# Antibody Fv design against a Bacillaceae y4mF-family transcriptional regulator

This site on a y4mF-family transcriptional regulator from Bacillaceae poses a mixed chemical problem: a helix rich in charged side chains runs into an aromatic, hydrophobic turn. A binder has to cover the nonpolar surface while leaving the nearby charges paired or solvated.

Target sequence: MNNDGRKHELVNQAIEDFGGLLQDYRRKYFLTLEDMASLVGCSASYIHRIEHGKRNPEIDFRIKVLTMGMNWSTERVYLFLEEVIYREQKRKAE

Starting Fv: VH: QVQLQQPGAELVKPGASVKMSCKASGYTFTDYWMTWVKQRPGQGLEWIGDILPGIGIINYNEKFKSKATLTVDTSSSTAYMQLRSLTSEDSAVYYCARPDISDSYYGSLREYWGQGTSVTVSS VL: DIVLTQSPVSLAVSLGQRATISCRASESLNPPGISLVYWYQQKPGQAPKLLIYRASNLLSGIPARFSGSGSRTDFTLTIHPVEADDVATYYCQQFSNDIRTFGGGTKLEIK

Modelled complex:
Amino acid sequence: MNNDGRKHELVNQAIEDFGGLLQDYRRKYFLTLEDMASLVGCSASYIHRIEHGKRNPEIDFRIKVLTMGMNWSTERVYLFLEEVIYREQKRKAE
Amino acid sequence: QVQLQQPGAELVKPGASVKMSCKASGYTFTDYWMTWVKQRPGQGLEWIGDILPGIGIINYNEKFKSKATLTVDTSSSTAYMQLRSLTSEDSAVYYCARPDISDSYYGSLREYWGQGTSVTVSS
Amino acid sequence: DIVLTQSPVSLAVSLGQRATISCRASESLNPPGISLVYWYQQKPGQAPKLLIYRASNLLSGIPARFSGSGSRTDFTLTIHPVEADDVATYYCQQFSNDIRTFGGGTKLEIK
């Protein structure tokens, strides 16, 4: 096991199931919907809708959540952005 | 009713392995992290690792990477921890625990713990 | 890894008085917006029980005589007034980089 492997799985989740990633984090660290909303600067209702698949936030808002709400390191955010770019390039090639 | 059921005791010999269970009920097993904690008699708490059953992400305390293996069986909603190459230093109570937080804006926060498994390593 | 040092190792407090338990981190635990520090109570023969999350937030159902404070490296659990039911060992705990660590514990006794 190495830290790079764990970072990659979380990055994939941040792209594929952002609501699940957010909910798993909130639950692990004992953050209410209002706590997370306050950290991110949005409504608790918006956090709730994201977690339940009712909203699919854009990449810029995901970065805000990951950094301000979930305290992701700059390194992990860069891995996230790299993967987003890679998938977009792959989609265009298809 | 969230419950984490652990066997009460295990008596094992030095050098052997033990695999202990934490059977979860009353919630969706794959949605929550499961944490394992060690406590030697008269000593403090030590974190062993966390596992997220739905995705299979595991975080280990570096101290325990060579000692413990965390697994899950999602079909039975059971988390497992295997300890290998047992020594007297492994004699302890081992707890499983999971966090809980409601979906409400100001929901209740709880943390559920198993009753612990007492492992005794003796010749 | 971050080391949490609790003090005192034990203390004896008269009923109705104030107990103060300190937890010091080897590195700052105050990333922007989050102090991921938690306080647990453990009575003999029982699993730990979460009292306070994120340094100062009291869990629902925990008596208001428990409070937490602090930031960066210095965190405090206060019990006032101390009651007989508070005889226990108290642990601080932190999260950093997906790693969880506990302090060494503080045993509270009634004088």

All structures and effects on binding here are computed predictions, not laboratory measurements. Numbering is sequential along each chain, without an antibody numbering scheme. Each variant is compared with the parent sequence, the best design up to that point, and its substitutions carry forward only where stated.

## The surface around target Lys28, Tyr29 and Phe30

Binding is evaluated for tyrosine in place of light-chain Leu36, which is predicted neither to help nor to hurt. The ring keeps the contact with target Tyr29 and reaches target Leu31, while light-chain Asp98 gains a salt bridge to target Lys28. These additions bring no evident advantage.

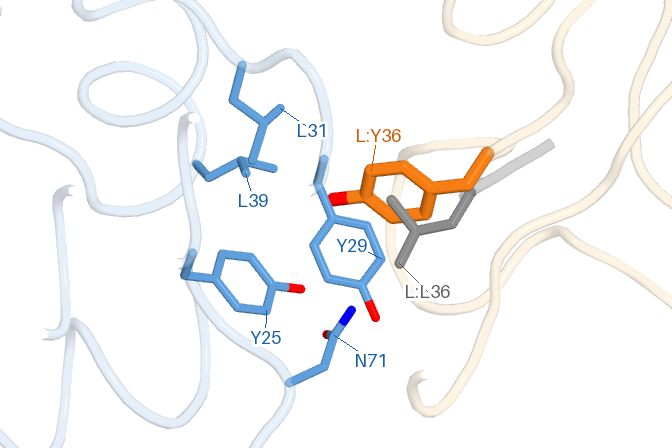
Tyrosine (orange) in place of light-chain Leu36 (gray), with target residues including Tyr29 and Leu31 in blue. Here and below, any dashes link polar atoms that lie close in one sampled model; the description keeps to bonds found in a majority of the models.

With asparagine in place of heavy-chain Asp50 and arginine in place of light-chain Tyr38, the Fv is predicted to bind far more loosely. In the parent sequence, the aspartate pairs with target Lys28, and the tyrosine hydrogen-bonds to the target Tyr29 backbone and rests against target Phe30. The variant has no reliable structure, but adding net positive charge near a lysine is plausibly unfavorable.

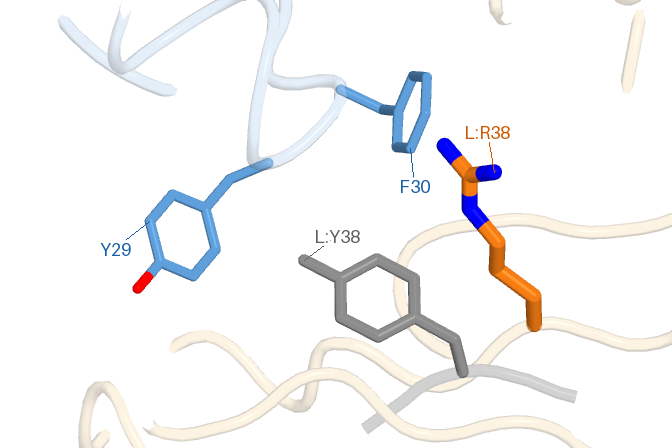
Arginine in place of light-chain Tyr38, with target Tyr29 and Phe30.

Threonine in place of heavy-chain Ser104, together with histidine in place of light-chain Tyr38, weakens predicted binding. Histidine still meets target Phe30 but loses the backbone hydrogen bond, and threonine loses serine's faint contact with target Leu33. Either could contribute.

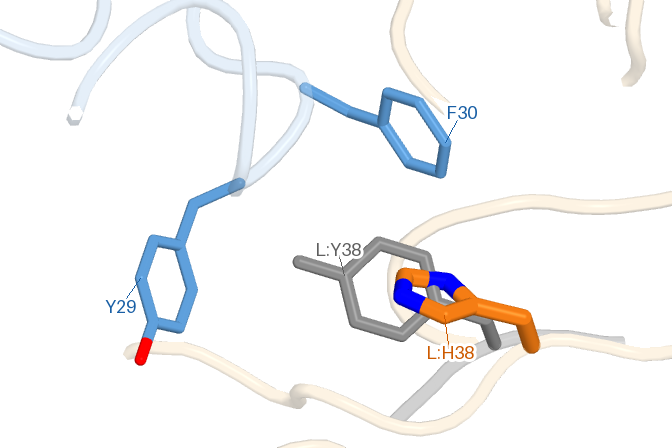
Histidine in place of light-chain Tyr38, with target Tyr29 and Phe30.

With glutamine in place of heavy-chain Trp33, the complex is expected to form less readily. The indole lies against target Lys28, and glutamine probably covers the lysine's hydrocarbon stem less well, although its placement is uncertain.

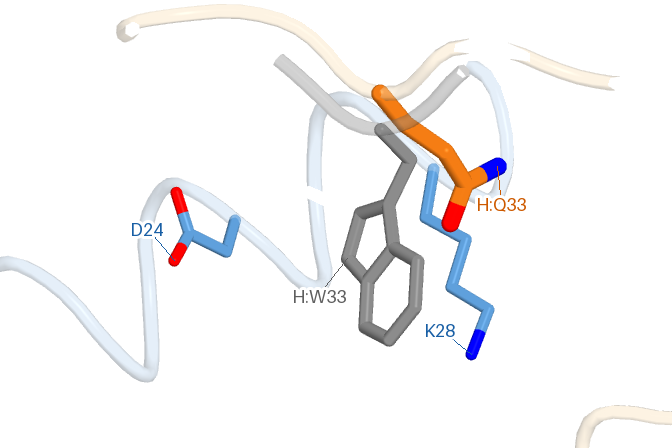
Glutamine in place of heavy-chain Trp33, with target Asp24 and Lys28.

For glycine in place of heavy-chain Ile101, the takeaway is that predicted binding holds steady. Packing against target Arg27, Phe30, Leu31 and Thr32 gives way to a backbone hydrogen bond with that arginine, which may compensate.

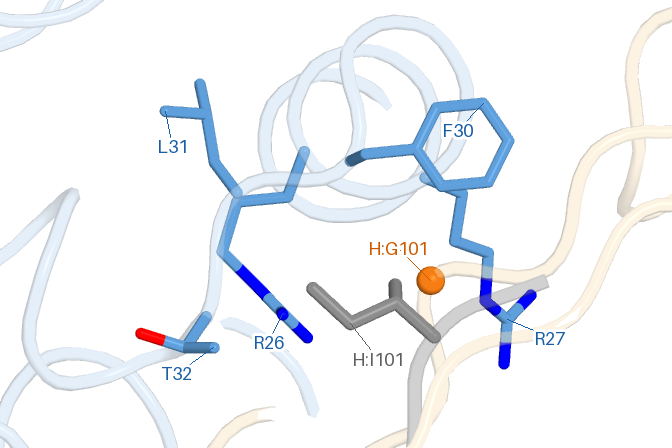
Glycine in place of heavy-chain Ile101, with target Arg27, Phe30, Leu31 and Thr32.

Serines in place of heavy-chain Pro99 and Glu111 hurt modelled binding badly. Both original residues contact target Phe30, and the proline also meets target Arg27 and Lys28. Small polar replacements may leave this surface uncovered, but no dependable structure emerges to confirm it.

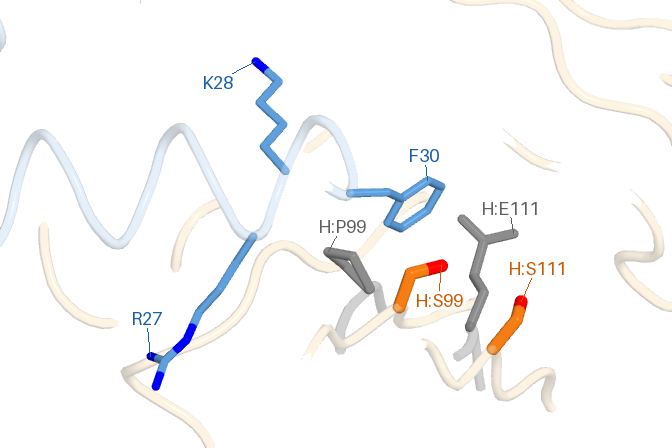
Serines in place of heavy-chain Pro99 and Glu111, with target Arg27, Lys28 and Phe30.

With glycine in place of heavy-chain Asp100, tyrosine in place of light-chain Leu36 and leucine in place of light-chain Phe95, the Fv is predicted to bind far more tightly. The new leucine contacts target Lys28 as well as Tyr29, the tyrosine adds target Leu31, and the glycine, like the aspartate, only grazes the target. Light-chain Asp98 gains bonds to target Lys28 and Tyr29. Similar contacts arise without benefit from the tyrosine alone, so the gain probably needs at least one of the other substitutions. All three enter the parent sequence.

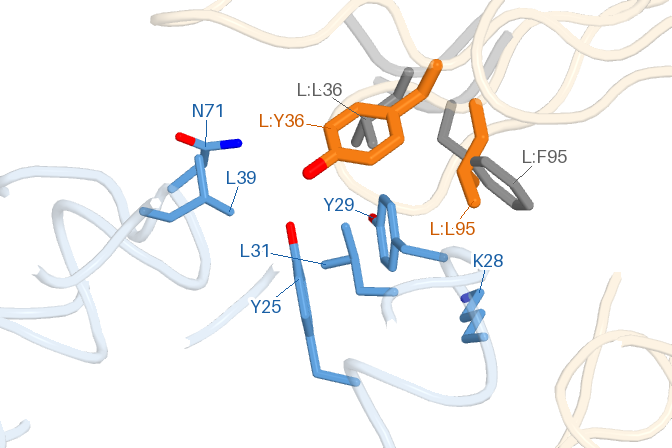
Tyrosine and leucine in place of light-chain Leu36 and Phe95, respectively, with target Lys28, Tyr29 and Leu31.

## The Phe30 turn and the target's N-terminal helix

Histidine in place of heavy-chain Tyr105, combined with tryptophan in place of light-chain Arg54, greatly weakens predicted binding. The tyrosine only brushes target Leu33 in this parent sequence, whereas the arginine pairs with target Asp35 and hydrogen-bonds to the target Phe30 backbone. A bulky indole may fit poorly there, but the variant cannot be placed reliably.

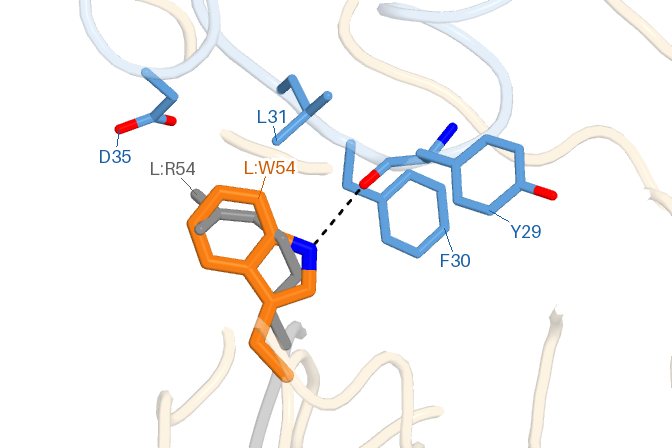
Tryptophan in place of light-chain Arg54, with target Phe30, Leu31 and Asp35.

With glycine in place of heavy-chain Asn59 and proline in place of heavy-chain Leu109, the complex is expected to form more readily. Glycine gives up a hydrogen bond to target Arg6, proline keeps the contact with target Phe30, and heavy-chain Asp103 regains a salt bridge to target Arg26. Proline may steady the third heavy-chain loop, though its effect is not isolated. Both substitutions carry forward.

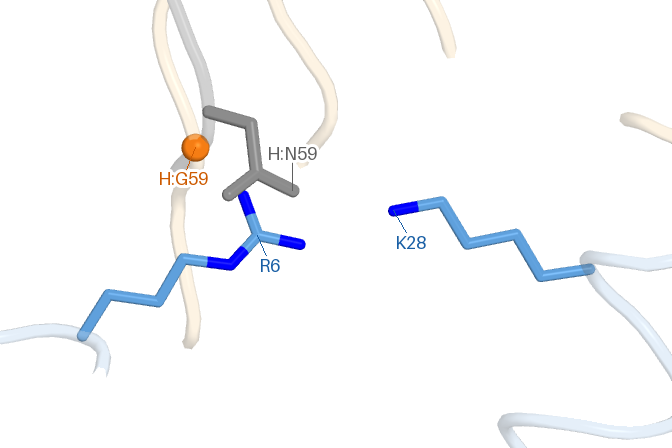
Glycine in place of heavy-chain Asn59, with target Arg6 and Lys28.

For serine in place of heavy-chain Arg110 and leucine in place of light-chain Tyr38, predicted binding deteriorates sharply. Neither new residue holds a stable contact. The tyrosine's bond to target Tyr29 and its packing against target Phe30 disappear, as does the arginine's marginal contact with that phenylalanine.

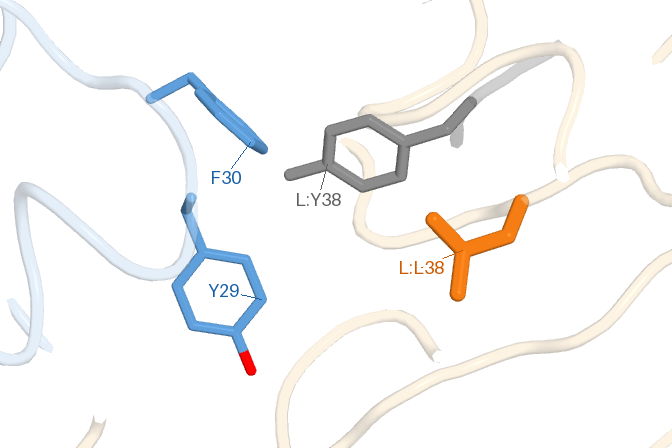
Leucine in place of light-chain Tyr38, with target Tyr29 and Phe30.

Binding is evaluated for tryptophan in place of heavy-chain Ser102 and tyrosine in place of light-chain Leu95, which together are predicted to hurt it severely. Where serine skims target Arg26, tryptophan meets target Phe30, Leu31 and Thr32, while tyrosine keeps leucine's partners. Heavy-chain Asp103 loses its salt bridges to target Arg26 and Arg27, suggesting that added bulk displaces its loop.

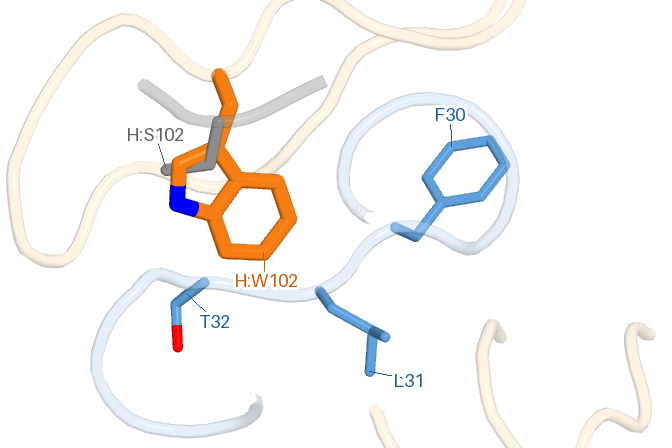
Tryptophan in place of heavy-chain Ser102, with target Phe30, Leu31 and Thr32.

With phenylalanines in place of heavy-chain Tyr32 and light-chain Arg54, the Fv is predicted to bind much like the parent sequence. The heavy-chain ring stays against target Arg27. The light-chain ring trades arginine's polar bonds for packing across target Tyr29, Phe30 and Leu31, and light-chain Tyr38 loses its hydrogen bond. Nonpolar contact apparently offsets these losses.

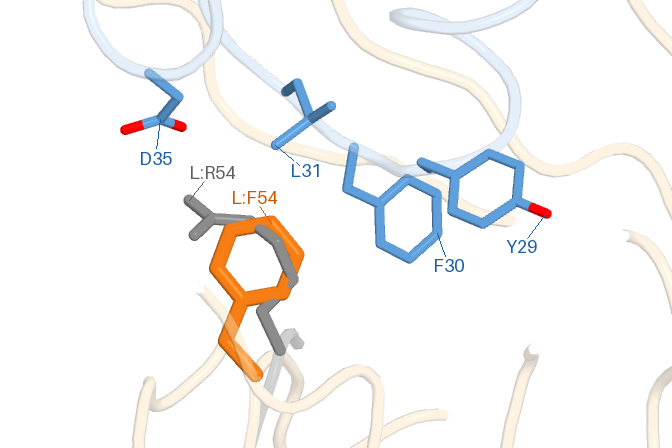
Phenylalanine in place of light-chain Arg54, with target Tyr29, Phe30, Leu31 and Asp35.

## Target Arg26, Arg27, Lys28 and their neighbors

Arginine in place of heavy-chain Tyr32, with phenylalanine in place of light-chain Leu95, greatly weakens computed binding. The phenylalanine keeps leucine's partners, but the arginine brings a positive charge close to target Arg27. Repulsion is a plausible cause, though restoring the larger light-chain residue may also cost.

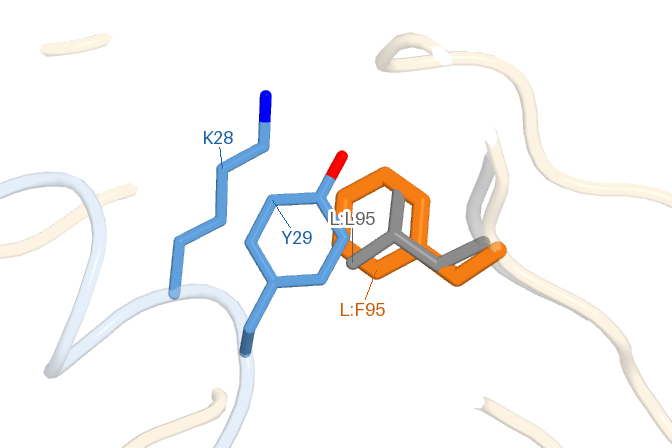
Phenylalanine in place of light-chain Leu95, with target Lys28 and Tyr29.

With tyrosine in place of heavy-chain Trp33, the complex is expected to form more readily. The smaller ring stays against target Lys28 and gives up contact with target Arg6. Given the glutamine result, an aromatic face seems useful here, although the contacts do not explain tyrosine's advantage. It joins the parent sequence.

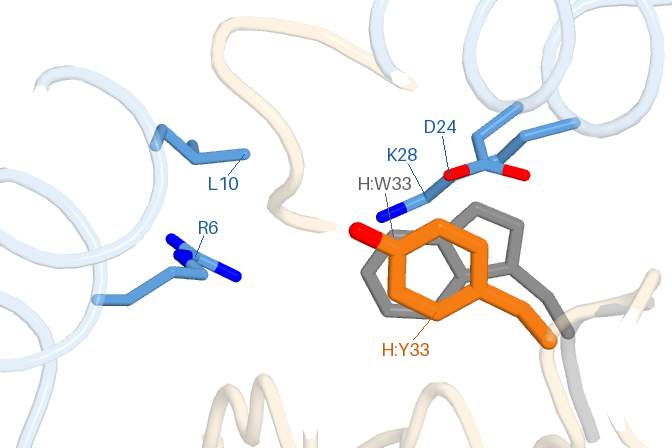
Tyrosine in place of heavy-chain Trp33, with target Arg6, Asp24 and Lys28.

For serine in place of heavy-chain Ile101, the takeaway is that predicted binding deteriorates steeply. Packing against target Arg27, Phe30 and Thr32 gives way to glancing contacts. Lost bulk alone is an incomplete explanation, since glycine is tolerated in the starting sequence. Serine lacks glycine's backbone hydrogen bond, and the loop itself now differs.

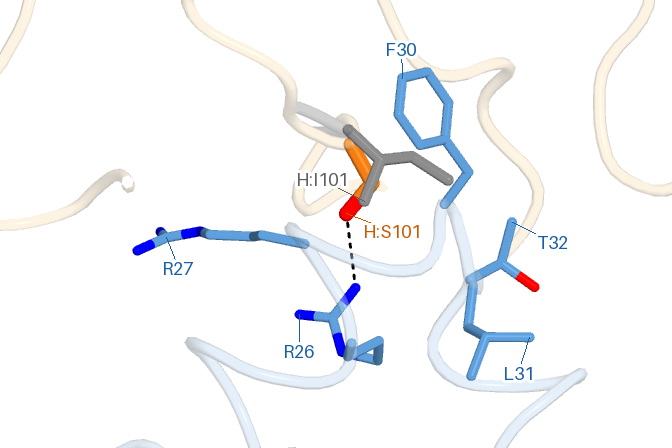
Serine in place of heavy-chain Ile101, with target Arg27, Phe30 and Thr32.

Glutamine in place of heavy-chain Arg110 hurts modelled binding severely and leaves no trustworthy structure. The arginine hardly reaches target Phe30, so direct contacts do not explain the loss. It may support the loop's shape.

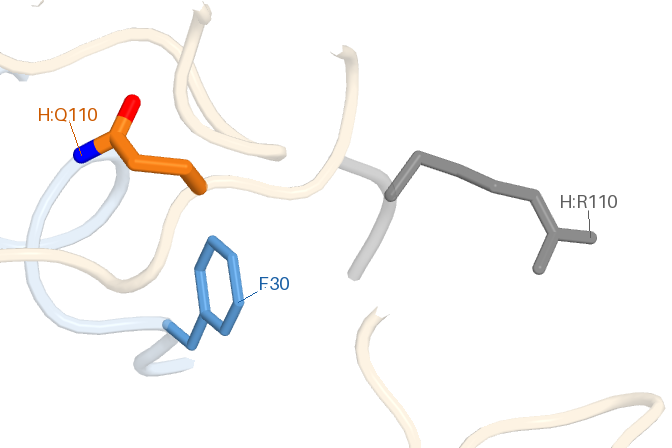
Glutamine in place of heavy-chain Arg110, laid onto the parent sequence's pose, with target Phe30.

With glutamate in place of heavy-chain Asp103, the Fv is predicted to bind about as tightly as the parent sequence. The longer acid exchanges bonds to target Gln23, Arg26 and Arg27 for a hydrogen bond to target His52. It also avoids the like charge of target Glu51, which may balance the exchange.

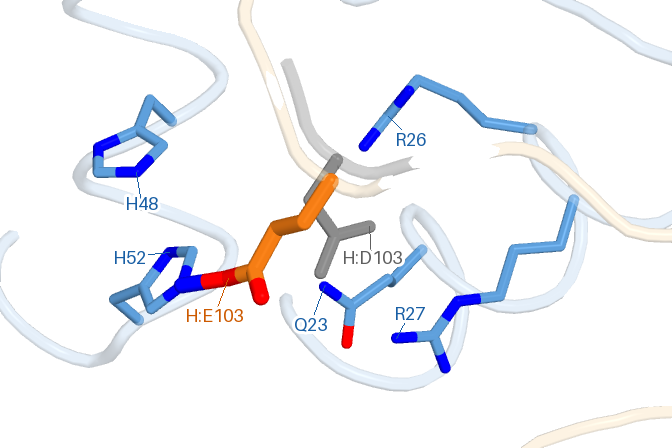
Glutamate in place of heavy-chain Asp103, with target Gln23, Arg26, Arg27 and His52.

## The whole interface

The best design carries heavy-chain Tyr33, Gly59, Gly100 and Pro109 with light-chain Tyr36 and Leu95. It is predicted to bind far better than the starting Fv, through a confidently modelled interface.

Final Fv: VH: QVQLQQPGAELVKPGASVKMSCKASGYTFTDYYMTWVKQRPGQGLEWIGDILPGIGIIGYNEKFKSKATLTVDTSSSTAYMQLRSLTSEDSAVYYCARPGISDSYYGSPREYWGQGTSVTVSS VL: DIVLTQSPVSLAVSLGQRATISCRASESLNPPGISYVYWYQQKPGQAPKLLIYRASNLLSGIPARFSGSGSRTDFTLTIHPVEADDVATYYCQQLSNDIRTFGGGTKLEIK

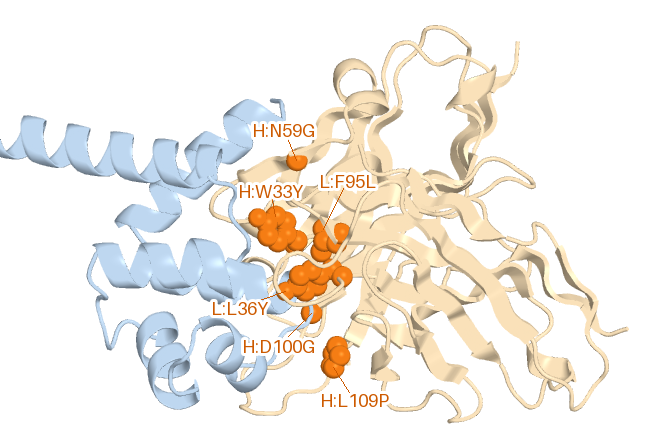
The final complex, with the target pale blue, the binder pale orange and the substituted side chains as orange spheres.

The predictions favor a binder centered on target Arg27 through Leu31. Target Lys28 is best served by an aromatic ring at heavy-chain position 33, preferably tyrosine, with the acids of heavy-chain Asp50 and light-chain Asp98 nearby. Target Tyr29 and Phe30 suit a largely nonpolar enclosure of light-chain Tyr36, Tyr38 and Leu95 and heavy-chain Pro99, Ile101 and Pro109. Beside target Arg27, heavy-chain position 32 accepts tyrosine or phenylalanine. Heavy-chain position 103 accepts either acid, and the salt bridge to target Asp35 appears replaceable.

The predictions also favor keeping heavy-chain Arg110 despite its slight contact, and avoiding glutamine at heavy-chain position 33 or serine at 101. On the less direct evidence of combined substitutions, they disfavor replacing light-chain Tyr38, adding positive charge near target Arg27 or Lys28, and crowding the target's Phe30 turn with tryptophan.